A phenylalanine on a helix of the UPF0310 protein LFA_2565, from Pseudomonadota, lay at the centre of the site examined here. In the starting model, side chains from all three heavy-chain CDRs of an antibody Fv gathered around its ring. All structures were predicted, and whether a replacement strengthened, weakened or maintained binding was assessed by computation, not by measurement.

The target sequence was: MNRNWLAVASAEHVRHGRQLGIMQVCHGQLAPLRRLKSGDYITYYSPTITFRGKDKIQSFTALGRVKYGEPYQVVMTAGFCPYRLDVDWFPTQEASIIPLLNTLELTKGRMNWGYPLRFGLVPLSEHDMRIIAQAMNRSFA

The starting Fv was: VH: QVQLVQSGAEVKKPGASVKVSCKASGYTFEKHPIHWVRQAPGQGLEWMGYIFPLIELIKYNEKFKGKATMTSDTSASTAYMELSSLRSDDTAVYYCARDTSSELSFAYWGQGTTVTVSS VL: DIVMTQSPSTLSASVGDRVTITCKASQSIDNYLAWYQQKPGKAPKLLISDASSLQSGVPSRFSGSGSGTEFTLTISSLQPDDFATYFCQQYYDDPLTFGQGTKLEIK

Modelled complex:
């Protein structure tokens, strides 16, 4: 059975990962990535365009399906060796979370709607993934 | 009825290590992060980071990277924090805490574990 | 890192007094602020979250206000049980940070 996941990263990191066909979560940690199985659906939420920037985008920036394989480590710099998964990223449009805040089970009824988005990777309900996919112009079976 | 019960006080020599435990009850352990907060004698509170068992996510305050190692055992509903290469300035009370599940404010606290590092 | 600055550092007051403690943030934190009470040898106790929302079981003489960068904790009529140290904490951004504390002493 395929599960649904939301990951959080800046839009520039997500856009780079989309070009490479990969994902990283939680600053490149292995253990969170091992929770994702081949065939799981994944979406990214990006609070900002740049990492630690103040340039708010507050949008879903990618949608895809985890490919077959285990997480693997790469060397990006001497001090940064993140773990990655390969992903089939769907052609979609970025979509603001703001109009969805009262519809998503993840955020509705919360005064601090950003709370669940602080953790870098969270499971999503089928309801929420369908709403997000529709907002991103992707038909969902 | 949420409770966090910590292991007892520890006295250690410089260079040693210590592992503090925090046993949780009254909720589904894996679904909520456990935070660690330090308070040196006569000082304020410092957030050290958290562990989120559900997704095996660990986040450290940069100040404590390399000093602290956070782990958990879901089957025992217990979080752990290990402090390595202890120095005298690691002497403090160490608390575990759980947030409110709506925001990162801490509604539930362990009783604290005093770690004393002395020659 | 968001710096939280409390004032005063120490406050002397008598039973029945109205007191206020101020917490200033180095940048806007909207209303993502909590207040804690801590007595010697005890863990902190959450009094207020979201700047003004009183936690269950906390006496109504405690109140919080403010948003953005300036916040206050008010105790409308001090009781003997209220002599303690008070901390503010922001949860707007990581790392989570606390104010340095305000010690409330009996005059």
């Amino acid at each position: 059975m395929n599960r649904n996941w939301l990951a959080v990263a800046s839009a520039e990191h997500v856009r780079h990962g989309r070009q490479l066909g990969i994902m990283q979560v939680c600053h490149g940690q292995l253990a969170p990535l091992r929770r994702l199985k081949s065939g799981d659906y994944i979406t990214y939420y990006s609070p900002t365009i740049t990492f630690r920037g103040k340039d708010k985008i507050q949008s879903f920036t990618a949608l895809g399906r985890v490919k077959y394989g285990e997480p693997y480590q790469v060397v990006m710099t001497a001090g940064f060796c993140p773990y990655r998964l390969d992903v089939d990223w769907f052609p979609t449009q970025e979509a603001s979370i703001i109009p969805l805040l009262n519809t998503l089970e993840l955020t509705k009824g919360r005064m601090n709607w950003g709370y669940p988005l602080r953790f870098g990777l969270v499971p999503l309900s089928e309801h929420d993934m369908r709403i997000i996919a529709q907002a991103m112009n992707r038909s969902f079976a | 009825q949420v409770q966090l019960v910590q292991s007892g006080a520890e006295v250690k020599k410089p260079g040693a290590s210590v592992k503090v435990s925090c046993k949780a009850s009254g909720y589904t352990f894996e679904k909520h992060p456990i935070h660690w907060v330090r308070q040196a004698p006569g000082q304020g509170l410092e957030w050290m980071g958290y562990i989120f068992p559900l997704i095996e996510l660990i986040k450290y305050n940069e100040k404590f990277k390399g000093k602290a190692t956070m782990t958990s055992d879901t089957s025992a509903s217990t979080a752990y924090m290990e402090l390595s290469s202890l120095r005298s300035d690691d002497t403090a009370v160490y608390y575990c805490a759980r947030d409110t599940s709506s925001e990162l404010s801490f509604a539930y606290w362990g009783q604290g574990t005093t770690v004393t590092v002395s020659s | 890192d968001i710096v939280m600055t409390q004032s005063p550092s120490t406050l002397s007051a008598s039973v029945g007094d109205r007191v206020t403690i101020t917490c200033k943030a180095s940048q806007s934190i909207d209303n993502y602020l909590a207040w804690y009470q801590q007595k010697p040898g005890k863990a902190p106790k959450l009094l207020i979250s979201d700047a003004s929302s009183l936690q269950s079981g906390v006496p109504s003489r405690f109140s919080g206000s403010g948003s953005g960068t300036e916040f206050t904790l008010t105790i409308s009529s001090l009781q003997p049980d209220d002599f303690a140290t008070y901390f503010c904490q922001q949860y707007y951004d990581d790392p989570l940070t606390f104010g340095q504390g305000t010690k409330l002493e009996i005059k």

Residues were numbered sequentially along each chain, without an antibody numbering scheme. Antibody residues are marked VH or VL, and numbered residues without either mark, such as the central Phe119, belong to the target. Each mutant was built on and compared with the best design available at that point, termed the template.

The first mutant carried VH Ser102Ile, at a CDR-H3 serine that only grazed the target's Arg110, Asn112 and Tyr115. The predicted effect on binding was strongly negative. No reliable complex was obtained. Although the serine made little contact, its position may have lacked room for a branched hydrophobic side chain.

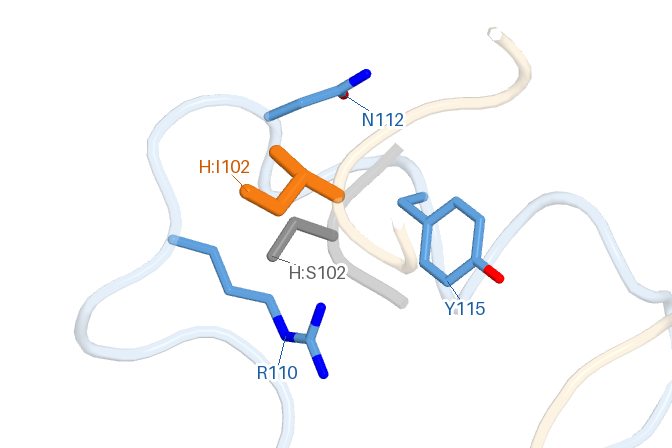
VH Ser102Ile beside target Arg110, Asn112 and Tyr115, with the old side chain in gray, the new one in orange and target residues in blue. Throughout, dashed lines are the polar contacts of just the one model drawn; the discussion ignores those that don't recur across predictions.

The Fv was next altered by VH Glu103Arg, at the adjacent glutamate, which lightly touched Asn112 and Tyr115. Its modelled grip on the target was thereby loosened. The mutant could not be placed with confidence. A long, positively charged side chain was plausibly unwelcome on a surface that already presented Arg110 and Arg118.

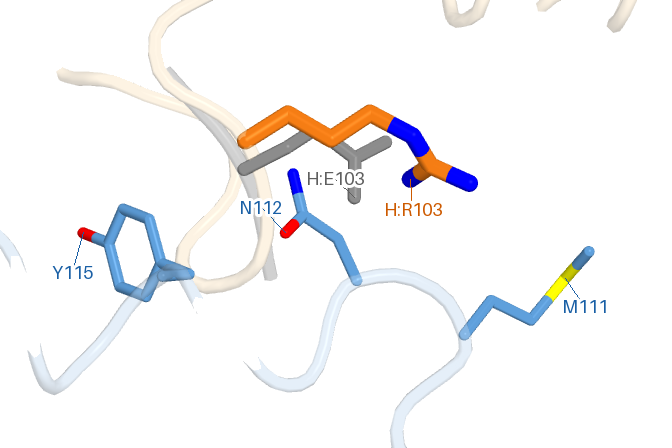
VH Glu103Arg with target Met111, Asn112 and Tyr115.

VH Asp99Trp replaced a CDR-H3 aspartate that both hydrogen-bonded to Tyr115 and rested against it. Judged against the template, the computed effect was a large reduction in binding. The position of the Fv on the target became uncertain. Loss of the carboxylate, a good acceptor for a tyrosine hydroxyl, and crowding by the indole could each have contributed.

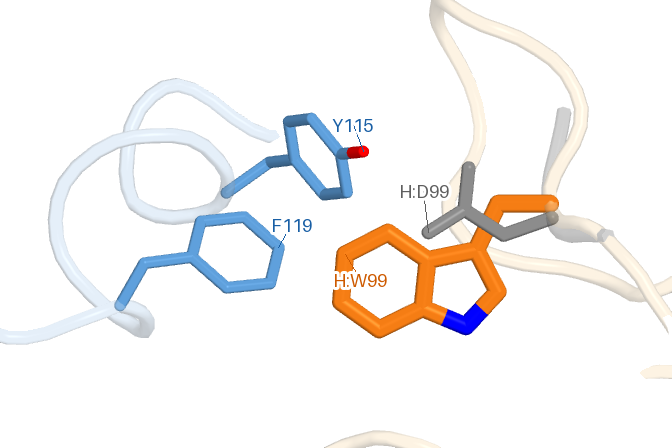
VH Asp99Trp, superimposed on the template's pose, with target Tyr115 and Phe119.

VH Ser101Gly removed the side chain of a CDR-H3 residue that formed a backbone hydrogen bond to Arg110. The effect on predicted binding was positive, and this mutant became the template. The glycine only skimmed Arg110 and Tyr115, so direct contacts did not account for the gain. Glycine takes up little space and allows backbone angles unfavorable to other residues, which may have let the loop settle more comfortably.

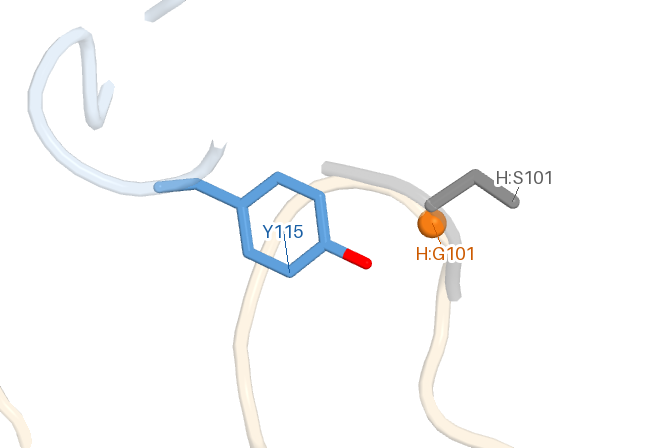
VH Ser101Gly next to target Tyr115.

The light chain was then altered by VL Asp94Trp, at a CDR-L3 aspartate that formed a salt bridge with Arg118. The predicted grip stayed about as it was, and the replacement was not retained. The tryptophan made only glancing contact with Arg52 and Arg118, while VL Tyr92 regained a backbone hydrogen bond to Arg118 seen in the starting model. That bond may have offset the lost ion pair.

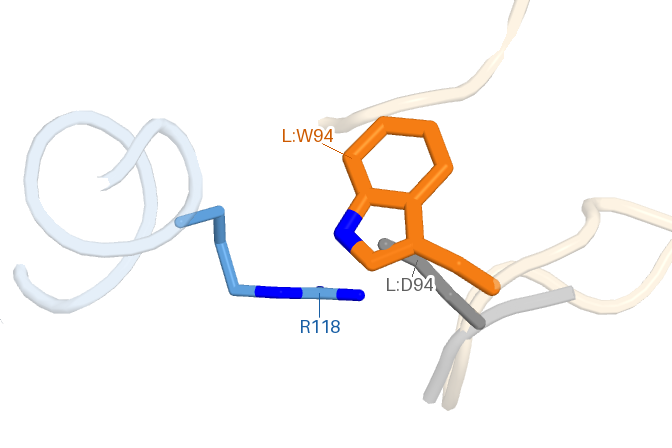
VL Asp94Trp next to target Arg118.

VH Glu103His replaced a glutamate that, in the current template, lay against Asn112 and hydrogen-bonded to it. Relative to that template, the computed effect on binding was neutral, and the glutamate was kept. The histidine merely brushed Asn112 and Tyr115, but VH Ser102 acquired a backbone hydrogen bond to Asn112. The loop thus appeared able to engage this asparagine in more than one way.

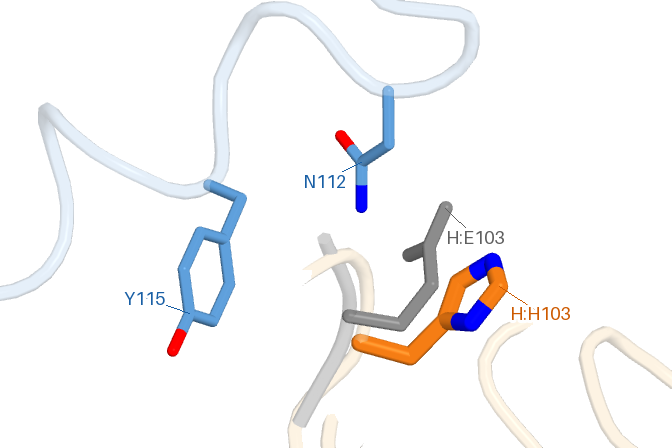
VH Glu103His with target Asn112 and Tyr115.

VH Gly101Trp was made at the newly introduced glycine, which had marginal contact with Arg110 and Tyr115. The predicted effect on binding was sharply negative. No well-defined binding mode emerged. Together with the advantage of glycine over serine, this suggested that the position required either minimal bulk or an unusually permissive backbone.

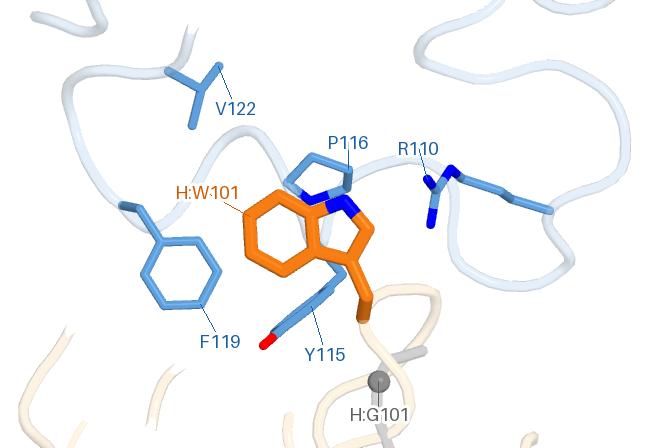
VH Gly101Trp among target Arg110, Tyr115, Pro116, Phe119 and Val122.

CDR-H3 was also altered by VH Leu104Trp, at a leucine nestled against Tyr115, Arg118 and Phe119. The Fv's modelled hold on the target was greatly loosened, and its placement was too uncertain for contacts to be assigned. Leucine probably fitted this helical face closely enough that an indole could not be accommodated without displacing the loop.

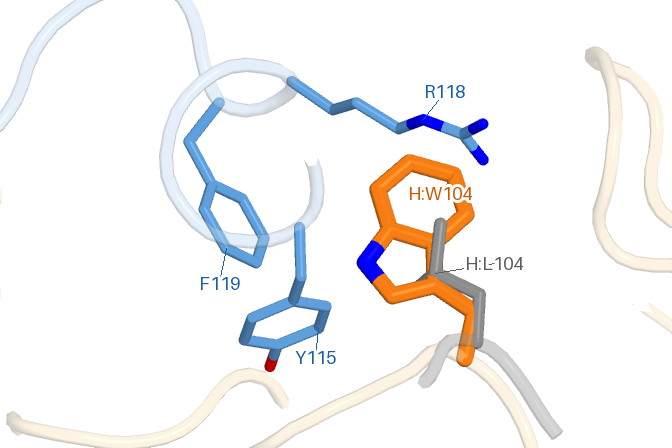
VH Leu104Trp with target Tyr115, Arg118 and Phe119.

The double mutant VH Leu57Lys + VL Tyr92Glu changed a CDR-H2 leucine that lay against Cys26 and Phe119, and a CDR-L3 tyrosine that scarcely reached Arg118. Judged against the template, the effect was an improvement in predicted binding, and both replacements were carried forward. The lysine preserved the contacts with Cys26 and Phe119 and added a hydrogen bond to the Phe119 backbone, whereas the glutamate remained at the fringe of Arg118. Lysine can pack through its methylene groups while donating a hydrogen bond from its tip. This offered a plausible explanation, but the gain could not be assigned to either replacement alone.

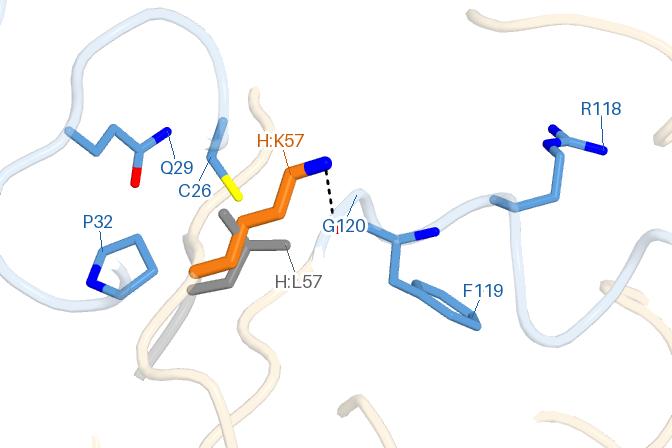
VH Leu57Lys with target Cys26, Gln29, Pro32, Arg118, Phe119 and Gly120.

VH Lys57Tyr then exchanged that lysine, with its packing against Cys26 and Phe119 and its bond to the target backbone, for an aromatic residue. The computed effect on binding was negative. The tyrosine leaned on Cys26, Gln29 and Pro32 but no longer engaged Phe119. Contact with these flanking residues apparently did not compensate for the packing and hydrogen bond lost at the centre of the site.

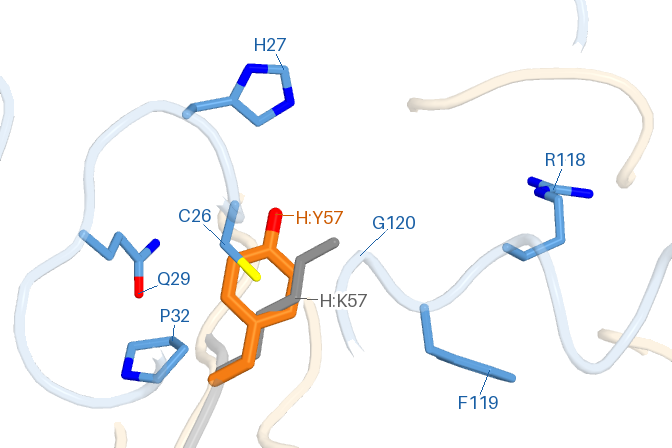
VH Lys57Tyr with target Cys26, His27, Gln29, Pro32, Arg118, Phe119 and Gly120.

The template was altered by VH Glu103Ser, shortening the side chain that touched and hydrogen-bonded to Asn112. Its predicted grip was essentially unchanged, and the serine was not adopted. Only faint contacts with Asn112 and Tyr115 remained. Since histidine had also been tolerated, the glutamate's hydrogen bond seemed dispensable, and the earlier result with arginine more likely reflected that residue's charge or length.

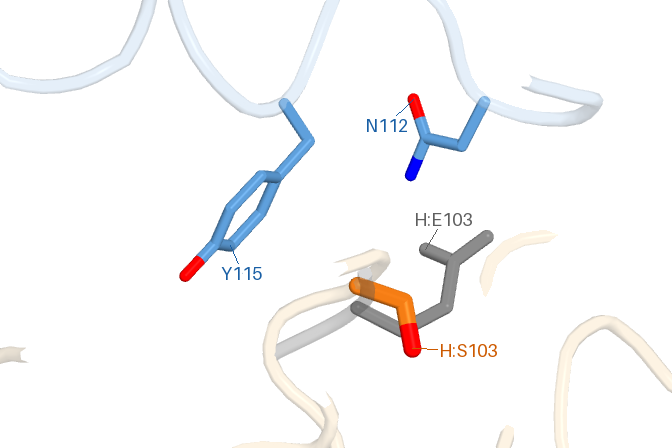
VH Glu103Ser beside target Asn112 and Tyr115.

VH Ile55Glu replaced a CDR-H2 isoleucine seated against Phe119 and Leu121. Compared with the template, the mutant showed a large reduction in computed binding. It yielded no dependable model of the complex. The likely cost was that of stripping water from a carboxylate beside hydrophobic side chains, which the nearby Arg35 did not appear to offset.

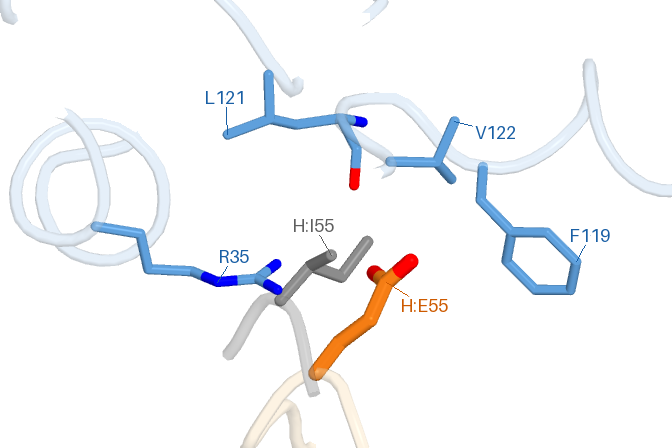
VH Ile55Glu with target Arg35, Phe119, Leu121 and Val122.

VH Pro33Phe + VH Lys57Ile changed both the CDR-H1 proline that rested on Phe119 and the lysine that contacted Cys26 and Phe119. The joint effect on predicted binding was strongly negative. The Fv could not be positioned reliably. Phenylalanine may have crowded the target's central ring, and an isoleucine side chain could not reproduce the lysine's hydrogen bond, but the two contributions were not separated.

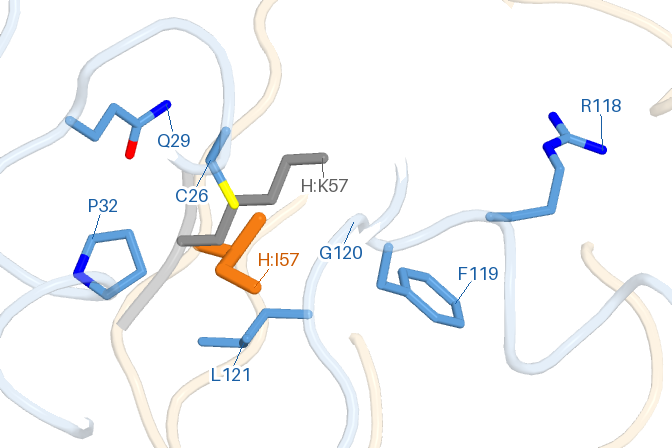
VH Lys57Ile, superimposed on the template's pose, with target Cys26, Gln29, Pro32, Arg118, Phe119, Gly120 and Leu121.

CDR-H2 was altered by VH Leu54Ile, at a leucine that packed against Pro123. The modelled grip was thereby weakened. The isoleucine formed a backbone hydrogen bond to Arg35, but the packing against Pro123 was lost. Because the two residues are isomers, shape was the probable cause, with a branch closer to the backbone being less suited to reaching the proline.

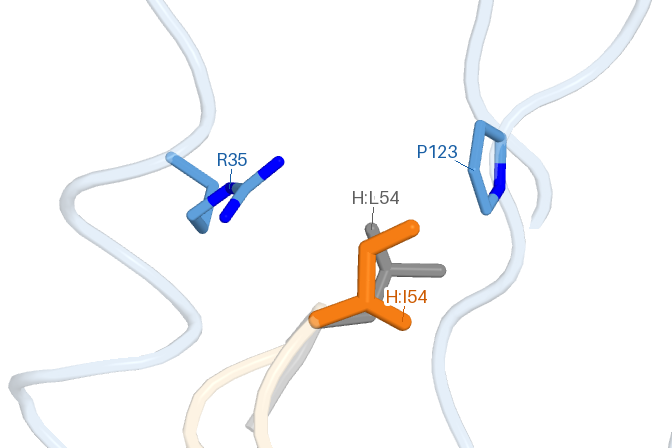
VH Leu54Ile with target Arg35 and Pro123.

VH Phe52Gly + VH Lys57Trp replaced a CDR-H2 phenylalanine that abutted Phe119, together with the lysine lying against Cys26 and Phe119. The effect, judged against the template, was a steep reduction in predicted binding. No trustworthy arrangement of the two proteins was found. Removing the ring may have left a gap beside Phe119, and tryptophan may have fitted poorly where tyrosine had already been unfavorable, although neither replacement was examined alone.

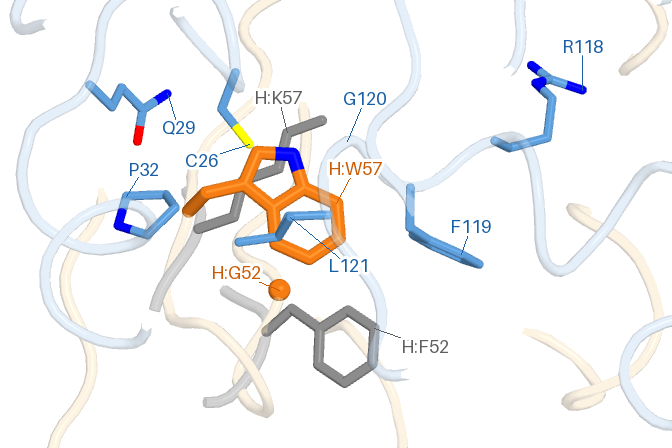
VH Phe52Gly + VH Lys57Trp with target Cys26, Gln29, Pro32, Arg118, Phe119, Gly120 and Leu121.

VH Ile55Thr placed a smaller, hydroxyl-bearing residue at the isoleucine that contacted Phe119 and Leu121. The computed effect on binding was positive, and the mutant became the template. The threonine sat against Pro32, Arg35 and Leu121, and VH Tyr50 gained a hydrogen bond to the Arg118 backbone. Meanwhile, VH Glu56 lost its contact with Ala31, and VH Lys57 its hydrogen bond to the Phe119 backbone. Branched like isoleucine and, unlike glutamate, uncharged, threonine may have suited this boundary between hydrophobic and polar surface and allowed CDR-H2 to reseat.

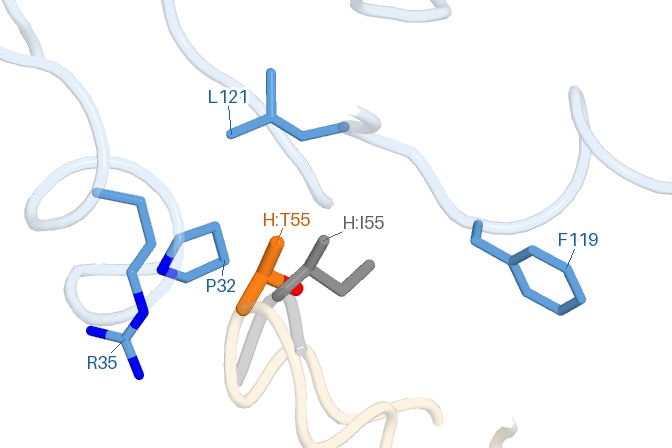
VH Ile55Thr with target Pro32, Arg35, Phe119 and Leu121.

The new template was altered by VH Gly101Tyr, at a glycine that now formed a backbone hydrogen bond to Arg110. Its predicted grip was thereby much loosened, and the glycine was retained. The mutant had no clearly defined position on the target. As with tryptophan, an aromatic ring probably exceeded the available space or disturbed the path of the loop.

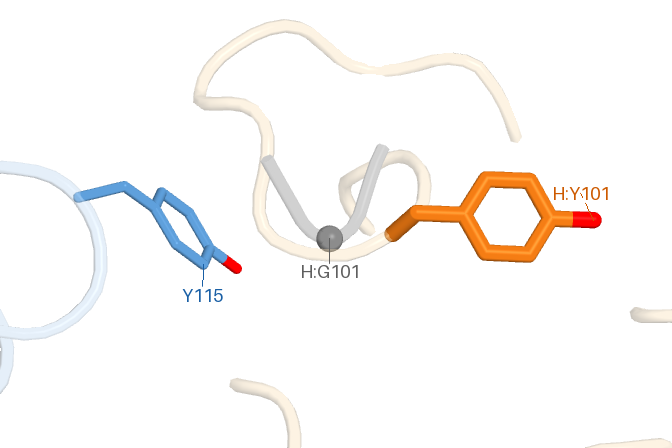
VH Gly101Tyr, superimposed on the template's pose, beside target Tyr115.

The best design overall therefore carried VH Ile55Thr + VH Leu57Lys + VH Ser101Gly + VL Tyr92Glu. It was predicted to bind far better than the starting Fv, although its interface was modelled with only moderate confidence.

Its sequence was: VH: QVQLVQSGAEVKKPGASVKVSCKASGYTFEKHPIHWVRQAPGQGLEWMGYIFPLTEKIKYNEKFKGKATMTSDTSASTAYMELSSLRSDDTAVYYCARDTGSELSFAYWGQGTTVTVSS VL: DIVMTQSPSTLSASVGDRVTITCKASQSIDNYLAWYQQKPGKAPKLLISDASSLQSGVPSRFSGSGSGTEFTLTISSLQPDDFATYFCQQYEDDPLTFGQGTKLEIK

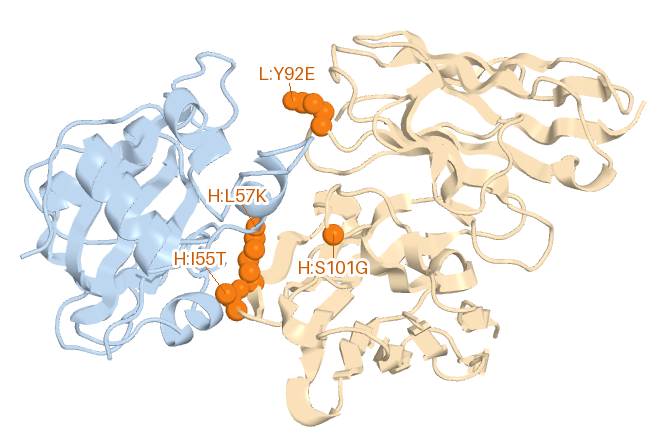
The whole final complex, with the target in pale blue, the Fv in pale orange and the side chains that differ from the start as orange spheres.

Taken together, the predictions favored a close-fitting enclosure of the target's Phe119, formed by VH Pro33, VH Tyr50, VH Phe52, VH Lys57 and VH Leu104. Within it, leucine was preferred to tryptophan at VH 104, and flexible lysine to tyrosine at VH 57. Along the adjoining target strand, they favored leucine at VH 54 against Pro123, and a small, uncharged threonine at VH 55 between Leu121, Pro32 and Arg35. In CDR-H3, they favored aspartate at VH 99 as a partner for Tyr115, glycine at VH 101 beside Arg110, and serine over isoleucine at VH 102.

Polar contacts surrounded this core in the final model. VH Glu56 paired with Arg35 and the backbone of VH Ile58 bonded to Gln29, while an acidic CDR-L3 (VL Glu92, VL Asp93 and VL Asp94) met Arg52 and Arg118 through salt bridges and backbone hydrogen bonds. Parts of the rim were permissive, since VL 94 accepted tryptophan and VH 103 accepted histidine or serine, in each case without gain. The predictions argued against bulky aromatic residues at VH 99, VH 101 and VH 104, a negative charge at VH 55, arginine at VH 103, and paired replacements that greatly resized the side chains around Phe119.